# Antibody Fv design against an antibiotic biosynthesis monooxygenase

The target is an antibiotic biosynthesis monooxygenase from Streptosporangiaceae, possibly one domain of it: MTVRVLLRYRGSEDEIGAAFHTISRKLQGTPGLLGSELWRDIGDSRAFVVSSEWTSREAFDTWERGPDHKATTQPLRPYHDSAGGRAFELVEVVAAYR

The starting antibody Fv is: VH: EVKLVESEGGLVQPGSSMKFSCTASGFYFEYFDMAWVRQVPGKGLEWVANIEHYGSDTDYLDSLKSRFIISRDNAKNILYLQMSSLKSEDTATYYCARLNEAYYFDYWGQGTTLTVSS VL: DIVMTQSQKFMSTSVGDRVSVTCKASQNIKFLSAWYQQKPGQSPKALIYSTSNRLSGVPDRFTGSGSGTDFTLTINNVQSEDLAYFCQQYYDDKMTFGGGTKLEIK

Binder residues carry H: for the heavy chain or L: for the light chain, numbered sequentially along each; target residues have no prefix. The site includes helical residues Glu64, Arg65, Lys70 and Arg77 to Tyr79, and a following stretch from His80 to Phe88 that is mostly loop. Initially CDR-H2 faces Glu64, Arg65 and Lys70, CDR-H1 covers Arg86 to Phe88, and CDR-H3 and the light chain gather around Pro78 and His80. All structures and effects of sequence changes are inferred from computational prediction, not measured.

Candidate 1 has leucine in place of H:Glu101, a CDR-H3 residue that forms a salt bridge and a backbone hydrogen bond with Arg77 and packs against His80 and Ala87. The predicted gain is large, and this becomes the running best. Leucine gives up the salt bridge but keeps the other contacts, while L:Asp93 pairs with Lys70. The spot between His80 and Ala87 probably suits a nonpolar side chain better than a carboxylate, which is costly to shield from water.

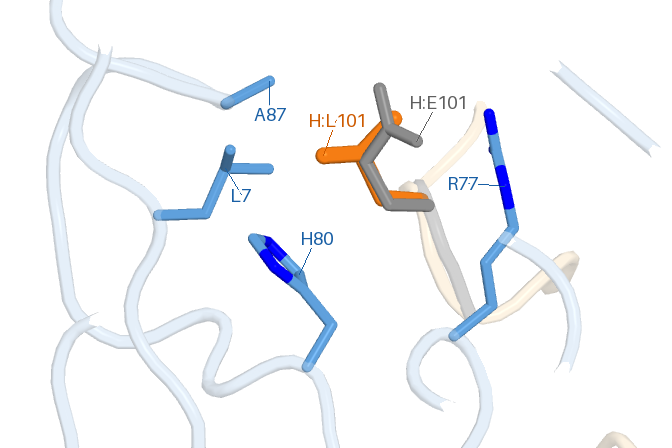
Leucine in place of H:Glu101 beside Arg77, His80 and Ala87, with the old side chain gray, the new one orange and target residues blue. Here and below, any dashes link polar atoms that lie close in one sampled model; a bond that most other predictions lack is treated as absent in the text.

Candidate 2 puts arginine in place of H:Phe32, phenylalanine in place of H:Tyr103 and leucine in place of L:Tyr49. H:Phe32 lies against Gly85 to Ala87, H:Tyr103 hydrogen-bonds to Arg77, and framework residue L:Tyr49 hydrogen-bonds to the His80 backbone. The candidate ranks far worse, with no reliable placement on the target. Losing the tyrosine hydroxyls and bringing a positive charge near Arg86 could each contribute.

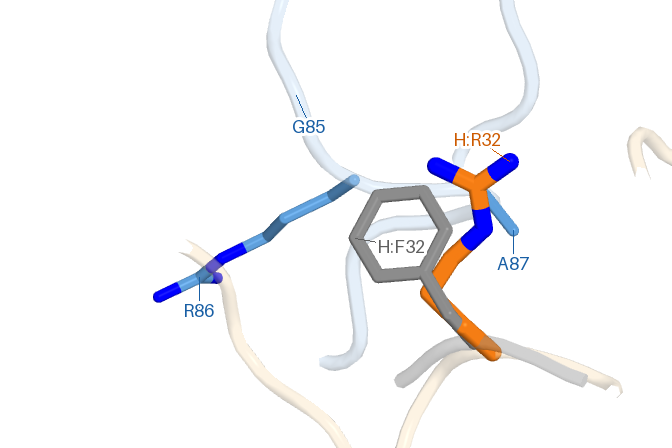
Arginine in place of H:Phe32, with Gly85, Arg86 and Ala87.

Candidate 3 has phenylalanine in place of H:Tyr28, which rests on Arg86; tryptophan in place of H:Tyr54, which rests on Glu64 and Arg65; and aspartate in place of L:Tyr90, which grazes Lys70. The set is predicted to be deleterious. H:Phe28 keeps its contact, tryptophan reaches Arg57 and hydrogen-bonds to Glu64, and L:Asp90 and L:Asp93 pair with Arg77. However, Lys70 loses its salt bridges and H:His53 stops packing on Glu64, which may outweigh the additions.

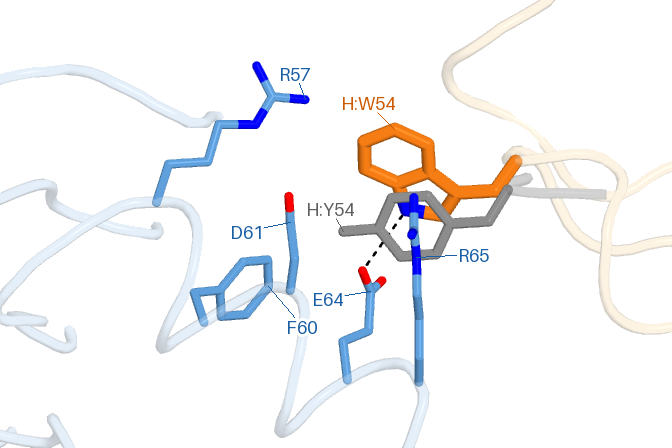
Tryptophan in place of H:Tyr54, with Arg57, Glu64 and Arg65.

Candidate 4 places aspartate at H:Tyr31, which covers Arg86 and Phe88, and leucine at L:Phe31, which covers Pro78 and Tyr79. It is predicted to bind far more weakly. Aspartate forms a salt bridge with Arg86 but leaves Phe88, while leucine keeps the same partners. Broad aromatic faces seem to matter more than an added charge pair, though either substitution could be responsible.

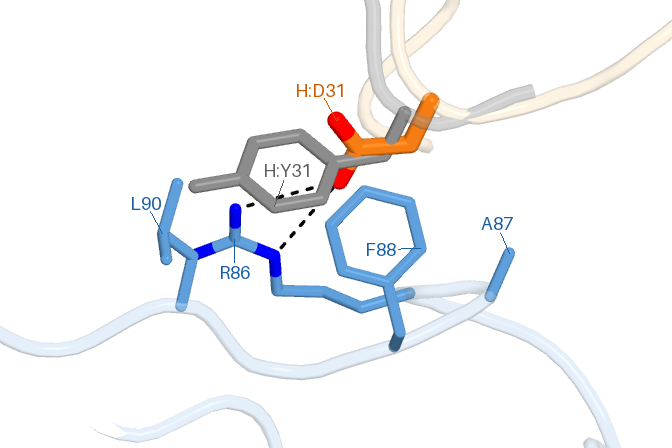
Aspartate in place of H:Tyr31, with Arg86, Ala87 and Phe88.

Candidate 5 has phenylalanine in place of H:Asp59, a salt-bridge partner of Lys70, along with glutamate in place of H:Asp106 and arginine in place of L:Asn53, neither of which has a steady target contact. A gain is predicted, and all three substitutions enter the running best. Phenylalanine packs against Lys70, glutamate just reaches Ser82, and arginine hydrogen-bonds to the Arg10 backbone despite nearing the like-charged Arg46. Longer side chains may widen the interface, but their individual shares are unknown.

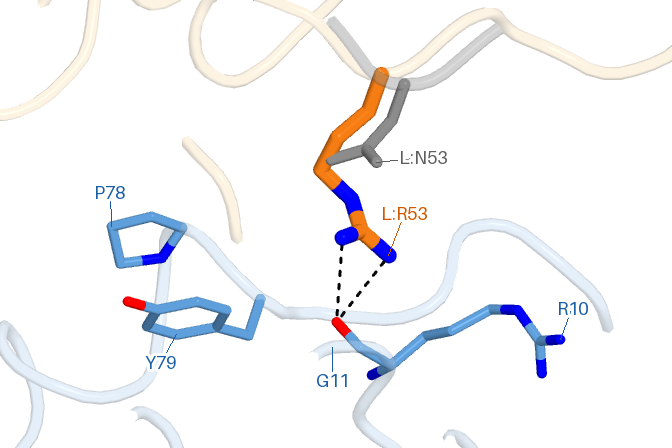
Arginine in place of L:Asn53, with Arg10, Gly11, Pro78 and Tyr79.

Candidate 6 tests alanine in place of H:Tyr104, now only brushing Ser82, and histidine in place of L:Tyr49, the partner of the His80 backbone. It ranks worse. Alanine has no steady contact, histidine only skims Pro78 and His80, and H:Asn100 also loses its hydrogen bond to His80. New light-chain contacts with Gln74 and Tyr79 apparently cannot offset the looser hold on His80.

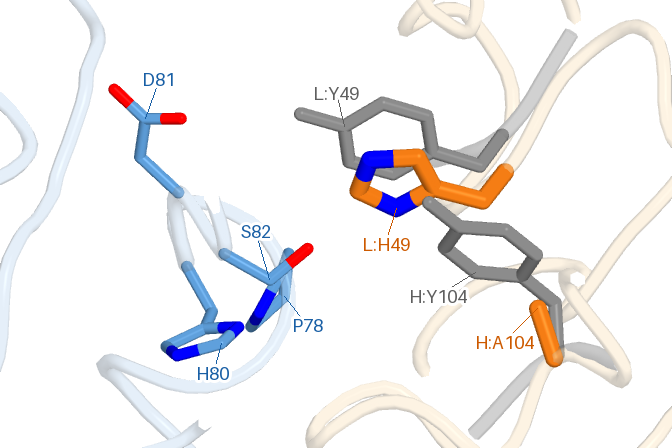
Histidine in place of L:Tyr49 and alanine in place of H:Tyr104, with Pro78, His80 and Ser82.

Candidate 7 has phenylalanine in place of L:Leu32, a CDR-L1 residue without a steady target contact. The substitution is predicted to be neutral and is not kept. The ring packs on Pro78 and Tyr79, and the binder shifts, gaining contacts at Lys70 and Arg77 while CDR-H1 loses some at Gly85, Arg86 and Phe88. These changes appear to cancel.

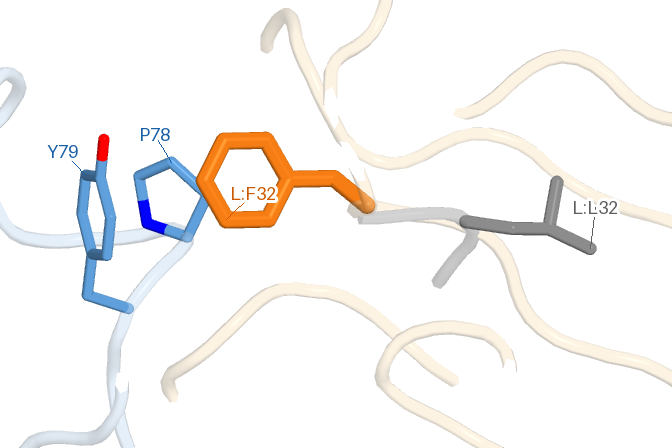
Phenylalanine in place of L:Leu32, with Pro78 and Tyr79, the old binder superimposed on the new pose.

Candidate 8 puts methionine in place of H:Leu101, which sits against His80 and Ala87 with its backbone bonded to Arg77, and arginine in place of H:Tyr104, at the edge of Ser82. By the model it is far less likely to bind, and its pose is uncertain. Flexible methionine may fit less well than branched leucine, or the arginine may be unwelcome near this arginine-rich surface.

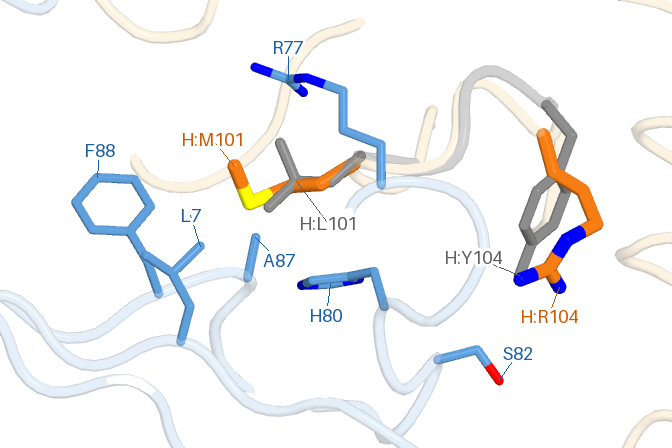
Methionine in place of H:Leu101 and arginine in place of H:Tyr104, with Arg77, His80, Ser82 and Ala87.

Candidate 9 has phenylalanine in place of H:Tyr28, against Arg86, and isoleucine in place of H:Phe32, against Gly85 to Ala87. The result is a predicted loss. H:Phe28 still meets Arg86, but isoleucine touches only Ala87. Less coverage of the loop, with no polar bond in return, is a plausible cause, although the missing hydroxyl may also matter.

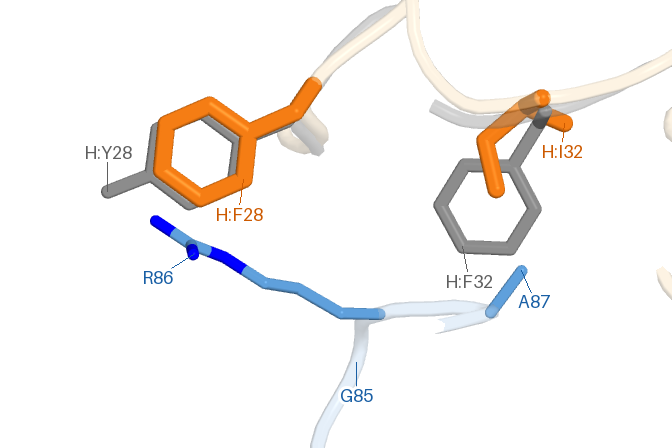
Isoleucine in place of H:Phe32 and phenylalanine in place of H:Tyr28, with Gly85, Arg86 and Ala87.

Candidate 10 combines threonine in place of H:Phe59, tryptophan in place of H:Ala102 and phenylalanine in place of L:Tyr49. The old residues respectively pack on Lys70, lightly touch Arg77, Pro78 and His80, and bond to the His80 backbone. The predicted loss is large, and no dependable pose emerges. Tryptophan may be too bulky for alanine's space, and phenylalanine cannot make tyrosine's hydrogen bond.

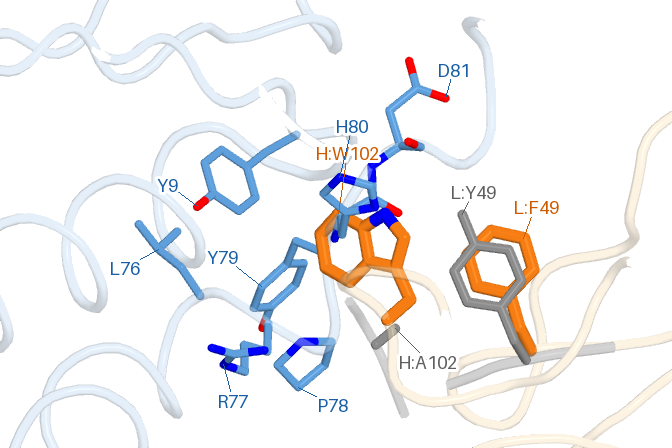
Tryptophan in place of H:Ala102 and phenylalanine in place of L:Tyr49, with Arg77, Pro78 and His80, the variant superimposed on the earlier pose.

Candidate 11 has asparagine in place of H:Tyr54, the CDR-H2 ring against Glu64 and Arg65. Weaker binding is predicted. Asparagine hardly reaches either residue, though H:Ser56 now touches Arg65. The long side chains on this helix probably favor a broad ring to lie against.

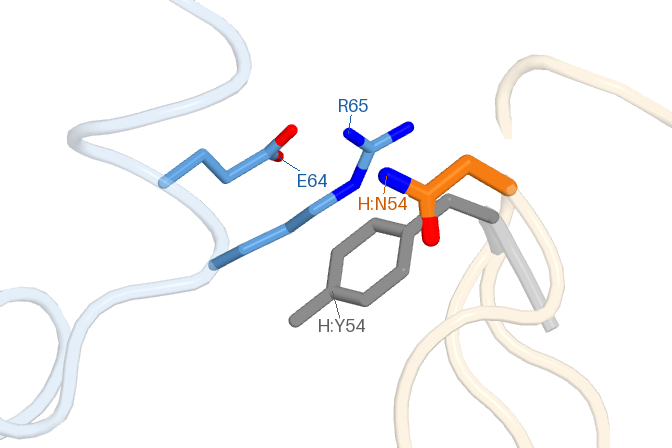
Asparagine in place of H:Tyr54, with Glu64 and Arg65.

Candidate 12 puts arginine in place of H:Tyr103, which packs on Lys70 and Arg77 and hydrogen-bonds to the latter, and histidine in place of L:Arg53, the partner of the Arg10 backbone. It ranks far worse. The new arginine sits near the positive charges of Lys70 and Arg77, and histidine only grazes Arg10 and Tyr79. H:Tyr31 leaves Phe88, and H:Asn100 and H:Leu101 lose their hydrogen bonds, suggesting that repulsion may unsettle the wider interface.

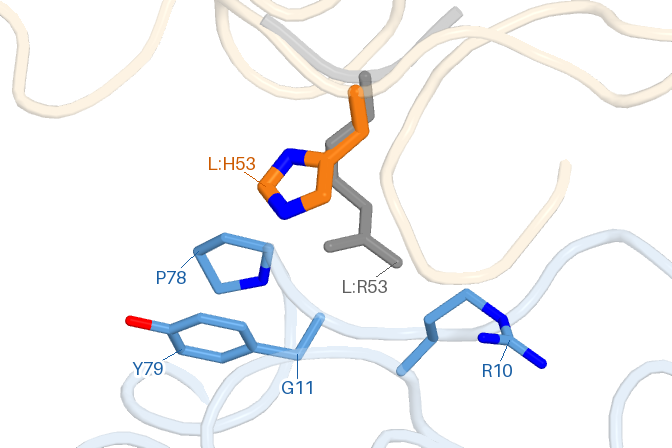
Histidine in place of L:Arg53, with Arg10, Gly11, Pro78 and Tyr79.

Candidate 13 has glutamate in place of H:Phe32, which lies along Gly85 to Ala87, and asparagine in place of L:Arg53, which bonds to the Arg10 backbone. The pair is predicted to be deleterious. Glutamate packs on Arg86 and Ala87 and hydrogen-bonds to the Ala87 backbone, whereas asparagine makes no lasting contact. Losing the reach to Arg10 is a possible explanation.

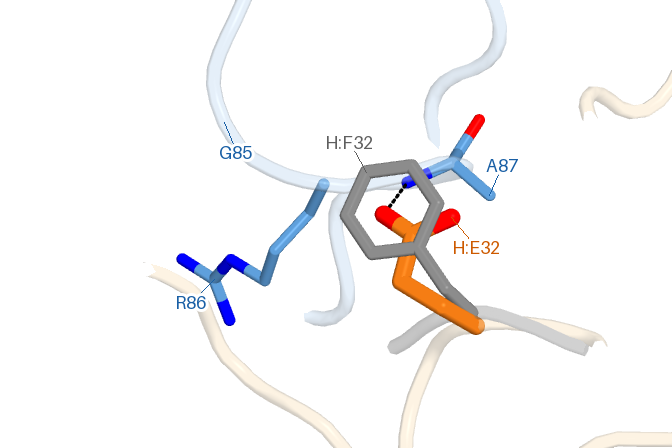
Glutamate in place of H:Phe32, with Gly85, Arg86 and Ala87.

Candidate 14 again has glutamate in place of H:Phe32 on that loop, now with aspartate in place of H:Asn100, which hydrogen-bonds to His80. It is predicted to bind more tightly and becomes the running best. Glutamate packs on Ala87 and bonds to its backbone, and aspartate keeps the His80 bond. Carboxylates may be good acceptors on this positively charged surface. The contrast with candidate 13 could reflect keeping L:Arg53, adding H:Asp100, or both.

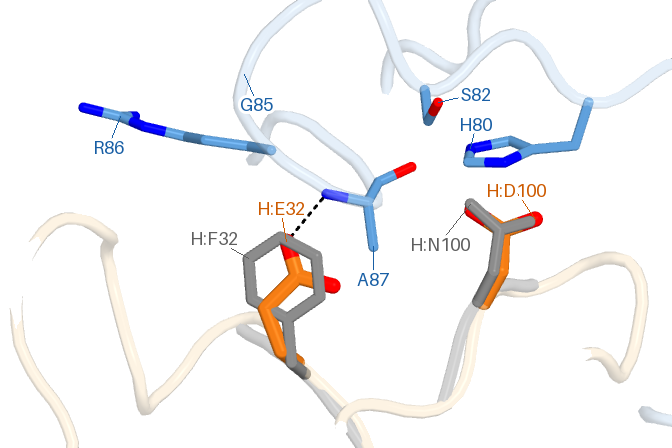
Glutamate in place of H:Phe32 and aspartate in place of H:Asn100, with His80, Arg86 and Ala87.

Candidate 15 returns to phenylalanine in place of L:Leu32, which still lacks a steady contact. On this background it ranks worse. The ring again meets Pro78 and Tyr79, and hydrogen bonds appear at Glu64, Arg77 and Asp81, but H:Leu101 and H:Tyr103 lose theirs to Arg77 and H:Glu32 no longer packs on Ala87. As in candidate 7, the added bulk seems to trade existing contacts for new ones, here at a net cost.

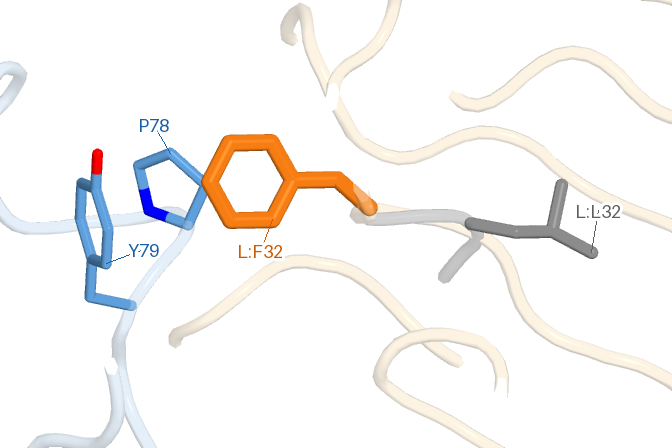
Phenylalanine in place of L:Leu32, with Pro78 and Tyr79, the old binder superimposed on the new pose.

Candidate 16 has asparagine in place of L:Asp92, a CDR-L3 residue with no steady target contact. It ranks about the same and is not carried forward. Asparagine also stays clear of the target, so this charge probably matters little.

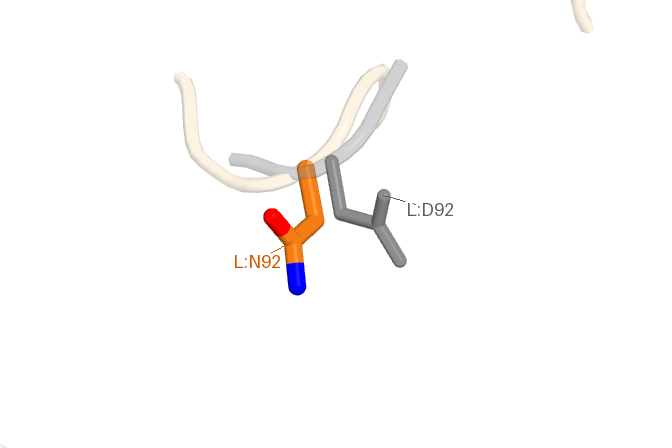
Asparagine in place of L:Asp92, with no target residue near enough to draw.

Candidate 17 has tryptophan in place of L:Tyr49, which hydrogen-bonds to the His80 backbone. This is predicted to be strongly deleterious. Tryptophan packs on Tyr79 and His80 without that bond, and L:Ser50 stops packing on Pro78. Together with the candidates bearing leucine, histidine or phenylalanine here, this suggests a need for tyrosine's particular shape and hydroxyl, though only tryptophan is tested alone.

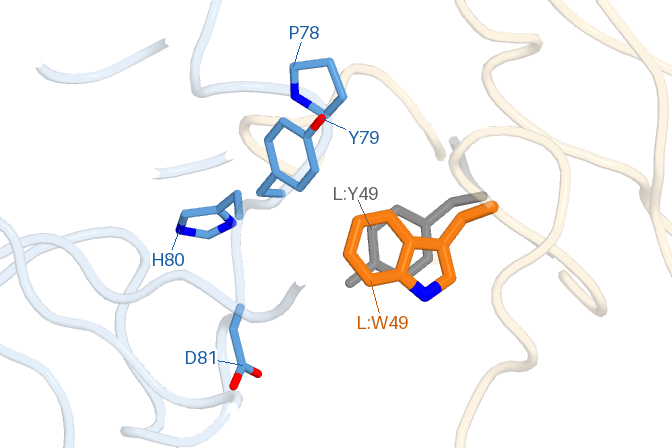
Tryptophan in place of L:Tyr49, with Pro78, Tyr79, His80 and Asp81.

Candidate 18 puts valine in place of H:Ala102, lightly touching Arg77, Pro78 and His80, and lysine in place of L:Arg53, which bonds to the Arg10 backbone and now packs on Tyr79. The model finds it far less likely to bind and cannot place it with confidence. Valine may crowd a tight space, and lysine keeps the charge but lacks arginine's flat, hydrogen-bonding head; the two effects cannot be separated.

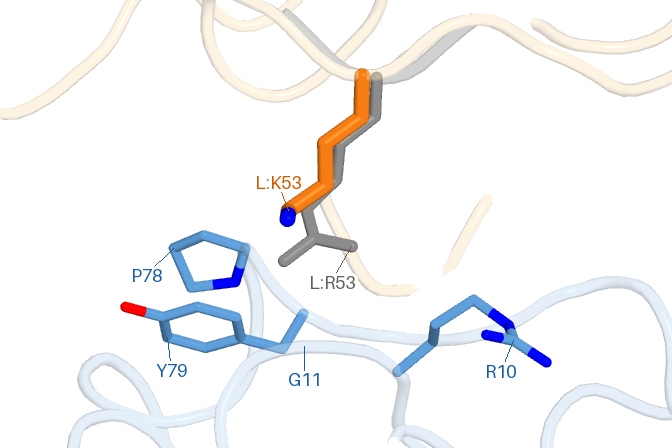
Lysine in place of L:Arg53, with Arg10, Pro78 and Tyr79, the variant superimposed on the earlier pose.

The best design overall is candidate 14, which ranks far better than the start and has a confidently predicted interface. It carries H:Glu32, H:Phe59, H:Asp100, H:Leu101, H:Glu106 and L:Arg53. Its sequence is: VH: EVKLVESEGGLVQPGSSMKFSCTASGFYFEYEDMAWVRQVPGKGLEWVANIEHYGSDTFYLDSLKSRFIISRDNAKNILYLQMSSLKSEDTATYYCARLDLAYYFEYWGQGTTLTVSS VL: DIVMTQSQKFMSTSVGDRVSVTCKASQNIKFLSAWYQQKPGQSPKALIYSTSRRLSGVPDRFTGSGSGTDFTLTINNVQSEDLAYFCQQYYDDKMTFGGGTKLEIK

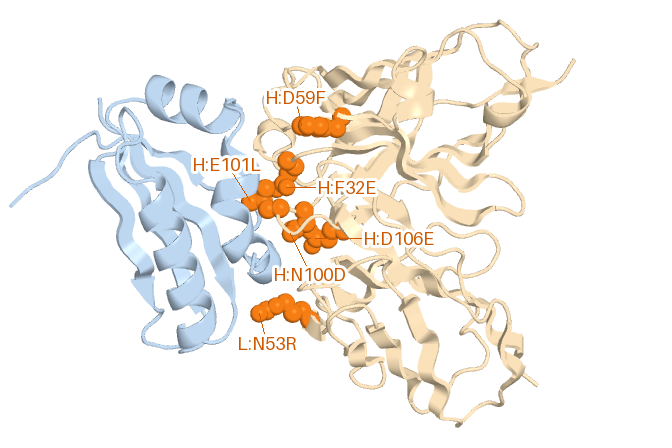
The final complex, with the target pale blue, the binder pale orange and side chains differing from the start as orange spheres.

The predictions favor a binder centered on Arg77 to His80 and extending to Ala87. The clearest preferences, from single substitutions, are leucine over glutamate at H:101 against His80 and Ala87, tyrosine at L:49 for the His80 backbone, and a ring over a small polar residue at H:54 against Glu64 and Arg65.

Combined substitutions give more tentative support to aromatics at H:31 over Arg86 and Phe88, at L:31 over Pro78 and Tyr79, and at H:103 between Lys70 and Arg77. They also favor a small residue at H:102, arginine at L:53 reaching the Arg10 backbone, and carboxylates at H:32 and H:100 together, bonding to Ala87 and His80. In the final model H:Glu106 bonds to Ser82 and L:Asp93 pairs with Lys70, while H:Phe59 shows no clear contact.

The predictions argue against positive charges facing Lys70, Arg77 or Arg86, against extra bulk at L:32, L:49 or H:102, and against assuming that a new salt bridge will repay lost packing.